# Editing a nanobody against the enamine deaminase RidA

A glutamate on a helix of RidA, an enamine deaminase from a Rhodospirillaceae bacterium, stood out at this site, where the starting nanobody surrounded it with both basic and nonpolar side chains. Every structure and binding outcome described here was predicted by computation, and none was measured.

Target sequence: MFDPMNPEGVAPPARKYIHTMTVPSGYKLLSISGQVGTLPDGSIPDGIEAQTEAAWANCLKCLEAHDMGMENVYKVVQYLTDPRHRDAHFAIRDRYLGDHNPTSTLLFISALAQPEMLVEVEVFAAGPQ

Starting nanobody: EVQLQASGGGLVQAGGSLRLSCAASGSIYDIIRMAWYRQSPGKERELVAKSAEGKTRYADSVKGRFTISNDAAKNTVDLQMNSLKPEDTAVYYCNALPFVLERGTYYVLDVWGQGTQVTVSS

Backbone model:
Amino acid sequence: MFDPMNPEGVAPPARKYIHTMTVPSGYKLLSISGQVGTLPDGSIPDGIEAQTEAAWANCLKCLEAHDMGMENVYKVVQYLTDPRHRDAHFAIRDRYLGDHNPTSTLLFISALAQPEMLVEVEVFAAGPQ
Amino acid sequence: EVQLQASGGGLVQAGGSLRLSCAASGSIYDIIRMAWYRQSPGKERELVAKSAEGKTRYADSVKGRFTISNDAAKNTVDLQMNSLKPEDTAVYYCNALPFVLERGTYYVLDVWGQGTQVTVSS
């Protein structure tokens, strides 16, 4: 769908992602605001596992609202507040992405909008009109 | 833990109508998407209709004839099939993406029903 490629002159990815993707001309583009680990009632559950599940479920809801799925994702940006949370986040992310490898950025930052927020996931997607 | 039960299939003459129903049971916090797929002999399973976040999508071959509707309170999705054609003969499967809460853990499942036969005679 997005012509995924790892250019020969760039070291191969160390994790489950791809270096480059292109979006074909005429595709509908979907930008999803960063999703934090809020449940449908607005509450934030304790711990990185529950928050990561909620964040990715929220991304999936946004995709489904536009007739898209994870196969339409060409880029993810991930924000964590604690490097110790990385592996738990990746395990959950990999379950949502399945065999799909979008381009990826992960950052460790000092804080999100509220102190209890541990993770935020920003998704960029595209699909045929 | 989550199960989908489909019903309403059967034999109908061309031009007739059927209503399929699918009920989700189990520990469901929310349902992200519900859908109907069908599979004819010798063909791949194809999307018929889906409903997610108040939006619906239909396969081109059924637009204007089929209507998907869901009841979030009952965790059900129905497919009203009008002006049926022999080409609509297939096993119809309901599918859902429930958001599940079990023992303090939240996760999404991809769940399929058993299928119900729809046969349209000419």

Residues are numbered sequentially along each chain, without an antibody numbering scheme. The glutamate was the target's E64, which formed a charged patch with K61 and D67 opposite the binder's CDR1 and CDR2 loops. CDR3 covered a more hydrophobic surface made of target L39, A57 and Y96. Each variant was built on the current lead and compared with it, beginning with the starting nanobody.

## Variant 1: V108L

The binder's V108, in CDR3, rested against target A57 and Y96. With leucine there, the nanobody was predicted to bind far worse, and valine stayed. The model could not place the variant reliably, so its contacts were unknown. Leucine is longer than valine and branches farther from the backbone, which may have made it a poor fit against the helices.

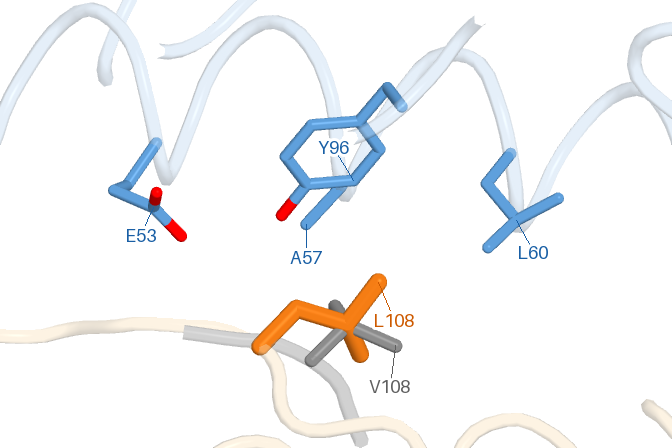
V108L is shown with target E53, A57, L60 and Y96, with the old side chain in gray, the new one in orange and the target's residues in blue. In every panel, a dashed line is a polar contact in that particular model; the text counts only contacts that most of the models share.

## Variant 2: Y29L

In CDR1, the binder's Y29 lay against P40 in a target loop. Predicted affinity increased greatly with leucine, and this variant became the current lead.

L29 only grazed P40, but contacts appeared elsewhere. Binder I32 reached target A57, binder E53 formed a salt bridge with target K61, and binder Y106 met target A50. Removing the bulky ring may have let the whole nanobody settle more favorably onto the site.

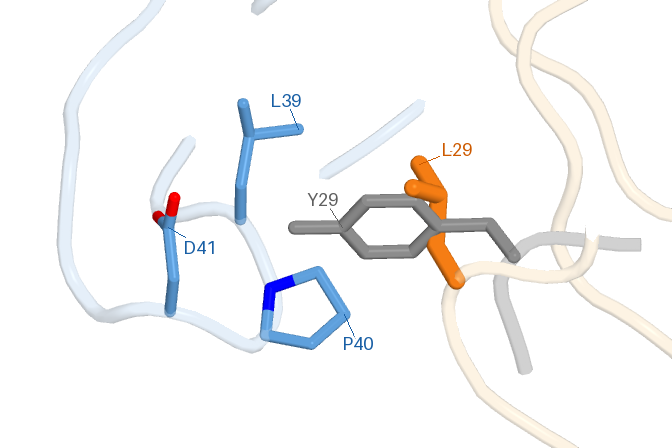
Y29L is shown beside target L39, P40 and D41.

## Variant 3: L109E

The binder's L109, in CDR3, had no consistent contact with the target. Glutamate there was predicted to be strongly deleterious and was not kept. No dependable binding arrangement emerged, and direct contacts did not explain the loss. One possibility is that leucine helped to hold CDR3 in shape, which a charged side chain could not do.

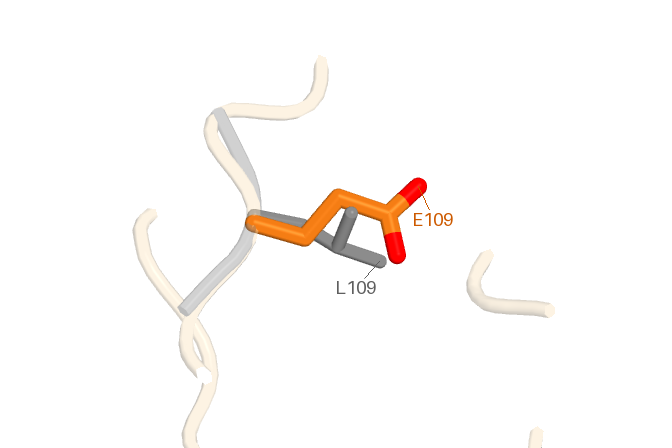
L109E is laid onto the earlier design's pose, with no target residue close enough to be drawn.

## Variant 4: E53Q

The binder's E53, in CDR2, touched target K61 and A65 and formed a salt bridge with the lysine. The glutamine variant was predicted to bind better and became the current lead.

Q53 still touched both residues without the salt bridge, while binder I32 lost contact with target A57. These contacts did not readily explain the gain. Removing a negative charge near the target's acidic E64 and D67 may have been worth more than the ion pair.

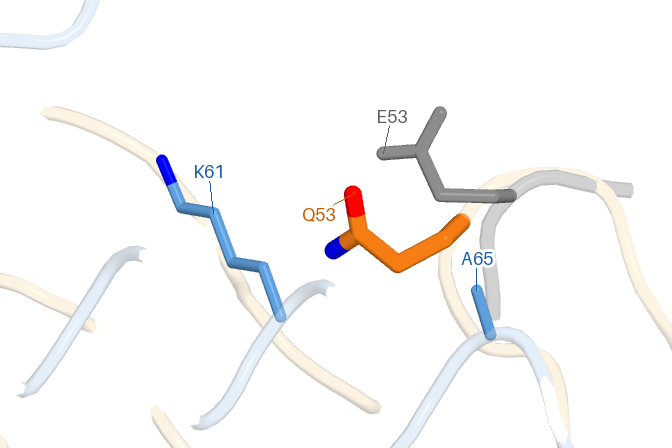
E53Q is shown with target K61 and A65.

## Variant 5: D30N

In CDR1, the binder's D30 sat against target P40 and K61, with a salt bridge to the latter. Predicted affinity decreased with asparagine, so aspartate remained. N30 kept only the P40 contact, and binder Q53 also lost touch with K61. Because asparagine is close to aspartate in size, the missing charge was the likely cause.

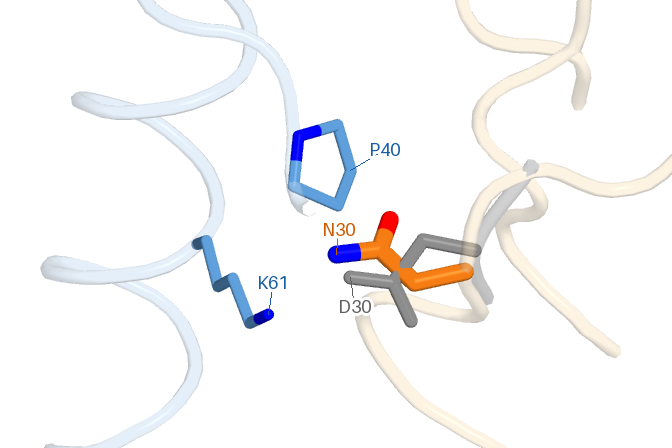
D30N is shown with target P40 and K61.

## Variant 6: Y106V

The binder's Y106, in CDR3, spanned target loop residues L39 and P45 and helix residues A50 and E53. Valine was expected to reduce affinity, and the edit was dropped. V106 kept the helix contacts but lost those with the loop, although binder L29 gained firmer contact with target P40. The short side chain apparently could not bridge the two surfaces.

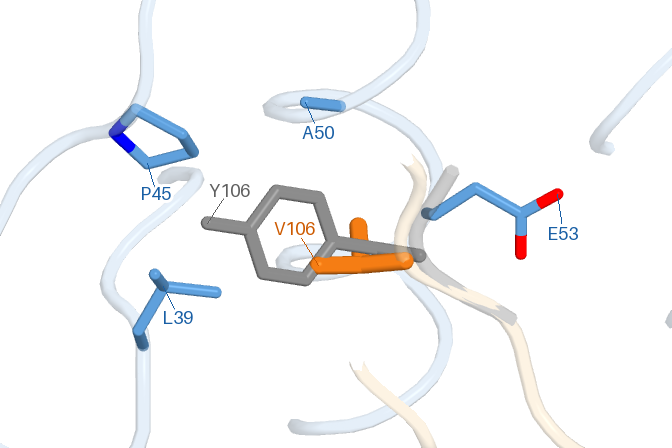
Y106V is shown among target L39, P45, A50 and E53.

## Variant 7: I32V + R57K + T105I + Y107Q

The binder's I32, in CDR1, touched target L60, K61 and E64, and its R57, in CDR2, formed a salt bridge with target D67. In CDR3, T105 had no lasting target contact and Y107 only brushed target E53. Together the four edits were predicted to be beneficial, and all were carried into the current lead.

V32 and K57 preserved their predecessors' contacts, I105 found no steady partner, and Q107 lightly touched target E53 and R95. So similar an interface offered no clear explanation, and no single edit could take the credit.

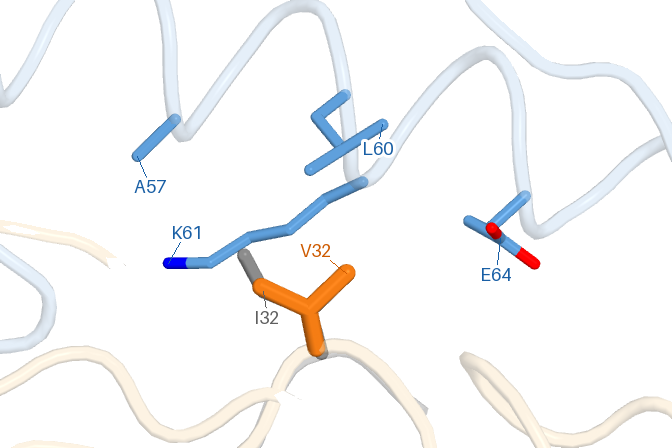
I32V is shown with target A57, L60, K61 and E64.

## Variant 8: F99L

The binder's F99, in CDR3, nestled among target L39, P40, A54 and A57. By the model, the leucine variant was much less likely to bind, and phenylalanine was retained. L99 touched only P40, and binder Y106 lost its contact with target E53. Hydrophobicity alone seemed insufficient here, probably because a broad ring was needed to reach both loop and helix.

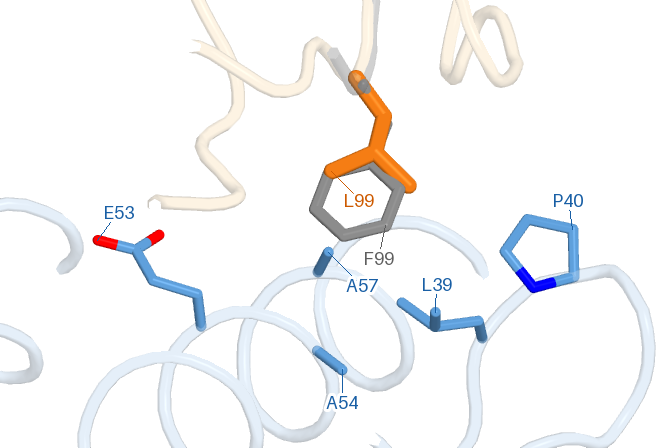
F99L is shown with target L39, P40, E53, A54 and A57.

## Variant 9: L29I + K57D + F99D + Y106F

In the current lead, binder L29 touched target P40, binder K57 paired with target D67, and the F99 and Y106 rings lay between the target's loop and helix. This combination was predicted to bind far worse and was discarded.

The model found no convincing complex. D57 would plausibly repel target D67, and D99 would put a charge on a nonpolar surface. The effects of the milder L29I and Y106F could not be separated from these.

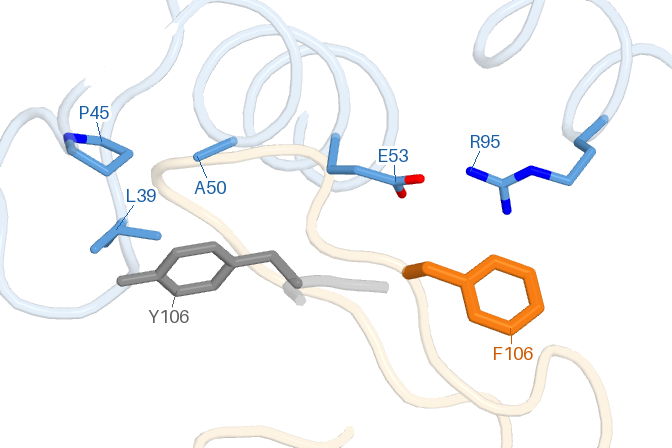
Y106F is laid onto the earlier design's pose, near target L39, P45, A50, E53 and R95.

## Variant 10: D30W

The binder's D30 still touched target P40 and paired with target K61. Tryptophan was expected to reduce affinity sharply, so the current lead stood. The variant's placement was too uncertain to assign contacts. Tryptophan removed the charge and added a large ring, which may also have crowded the target loop.

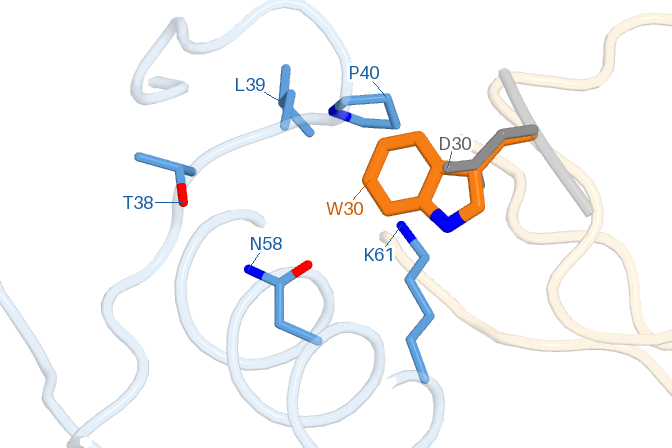
D30W is laid onto the earlier design's pose, near target T38, L39, P40, N58 and K61.

## Variant 11: D30S

Serine next replaced the same binder aspartate, the partner of target P40 and K61. This variant was predicted to bind worse and was set aside. S30 kept the P40 contact and made a hydrogen bond to K61. As with asparagine, a neutral polar group apparently could not stand in for the salt bridge.

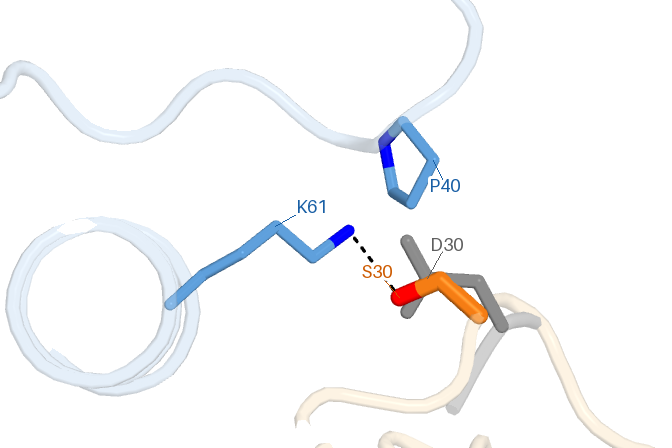
D30S is shown beside target P40 and K61.

## Variant 12: D30F + R33I + K50R + Y106V

Binder D30 paired with target K61, and binder R33, in CDR1, lay against target E64. In CDR2, binder K50 formed salt bridges with target E64 and D67, while CDR3's Y106 spanned the target's loop and helix. Predicted affinity decreased steeply, and none of the edits was kept.

No trustworthy complex was obtained. Y106V had been unfavorable alone, as had other replacements of D30, so both plausibly contributed. The roles of R33I and K50R remained unresolved.

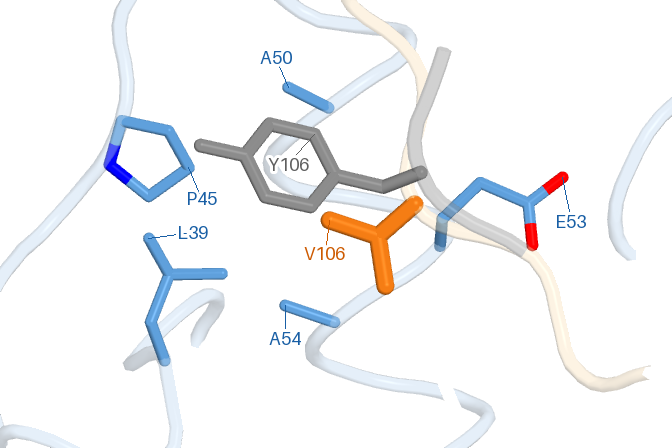
Y106V is laid onto the earlier design's pose, near target L39, P45, A50, E53 and A54.

## Variant 13: Y106W

The binder's Y106 contacted target L39, P45, A50 and E53. Tryptophan was predicted to be highly deleterious, and tyrosine stayed. W106 held on to L39 alone, while binder I105 and Q107 came against target E53. The larger ring probably could not sit where tyrosine had. Taken with the valine result, this suggested a space with a narrow preference for size and shape.

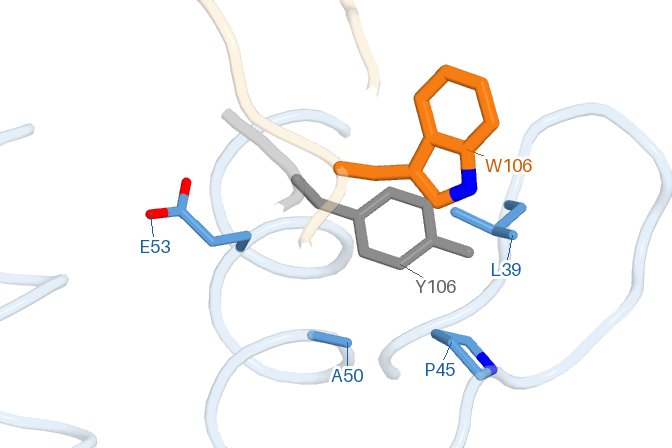
Y106W is shown with target L39, P45, A50 and E53.

## Variant 14: R33I + K57P + L97N + Y106E

Binder R33 and K57 contacted target E64 and D67, respectively. In CDR3, L97 skimmed target L60 and E64, and Y106 reached from target L39 and P45 to A50 and E53. The variant was far less likely to bind, by the model, and the current lead was unchanged.

Its position on the target could not be established. The edits removed two positive charges facing acidic residues and swapped a well-fitted ring for a carboxylate, while proline may have distorted CDR2. Any of these changes, or L97N, could have contributed.

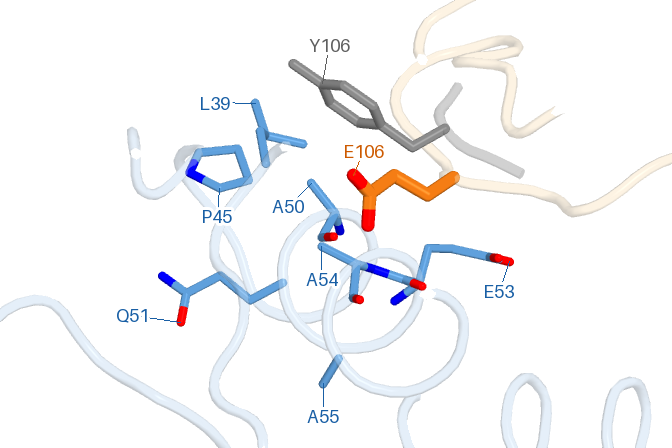
Y106E is laid onto the earlier design's pose, near target residues including L39, P45, A50 and E53.

## Variant 15: V32I + A52S + K57R + Q107Y

Binder V32 touched target L60, K61 and E64. In CDR2, A52 rested on target E64 and K57 paired with target D67, while CDR3's Q107 grazed target E53 and R95. Three of these edits restored starting residues, and A52S was new. The set was expected to reduce affinity and was not adopted.

I32 and R57 kept the same partners, Y107 brushed only target E53, and S52 made a hydrogen bond to the backbone of target E64. Burying a hydroxyl may have cost more than that bond returned, or the reversions may have undone the gain of variant 7. The contacts could not distinguish these explanations.

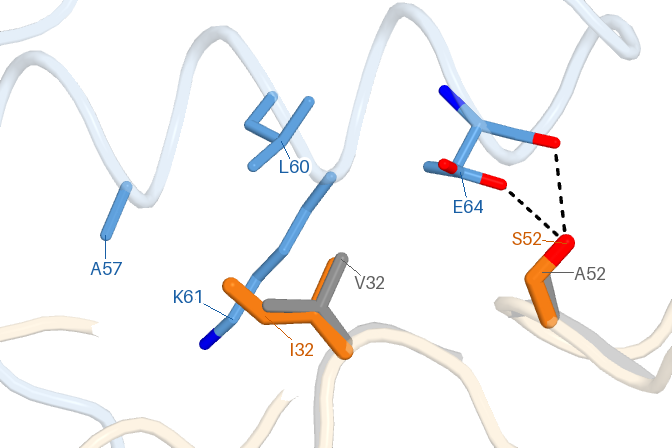
V32I + A52S are shown with target A57, L60, K61 and E64.

## The final design

The best design overall was variant 7, which carried Y29L + I32V + E53Q + R57K + T105I + Y107Q. It was predicted to bind far better than the starting nanobody, and its interface was modelled with confidence.

Final sequence: EVQLQASGGGLVQAGGSLRLSCAASGSILDIVRMAWYRQSPGKERELVAKSAQGKTKYADSVKGRFTISNDAAKNTVDLQMNSLKPEDTAVYYCNALPFVLERGIYQVLDVWGQGTQVTVSS

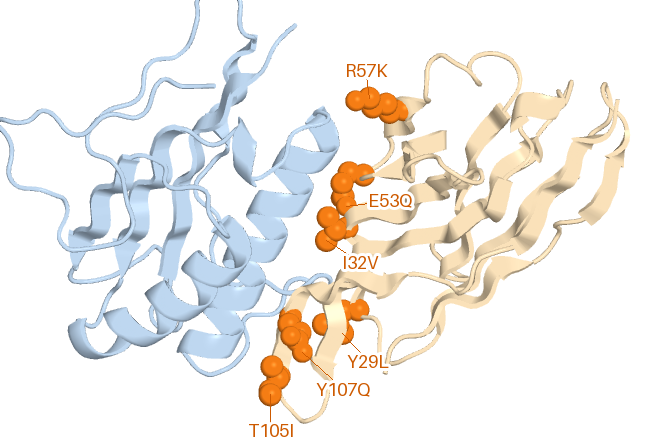
The whole final complex is shown with the target in pale blue, the binder in pale orange and the side chains that differ from the start as orange spheres.

## What this target wants from a binder

In CDR3, the predictions favored closely fitted side chains. These were phenylalanine at 99 against target L39, P40, A54 and A57, tyrosine at 106 across target L39, P45, A50 and E53, and a compact valine at 108 against target A57 and Y96. In CDR1, leucine at 29 was preferred to tyrosine beside target P40.

At the charged patch, the predictions favored aspartate at binder position 30 to pair with target K61, but neutral glutamine over glutamate at binder position 53. The best design also kept basic side chains at 33, 50 and 57 facing target E64 and D67, with small nonpolar ones at 32 and 52. Those five positions were edited only in combinations, so their individual needs were less certain.

The predictions argued against removing the charge at binder position 30, shrinking 99, replacing tyrosine at 106 with valine or tryptophan, and lengthening 108. They also disfavored glutamate at 109, even though the leucine there made no steady contact with the target.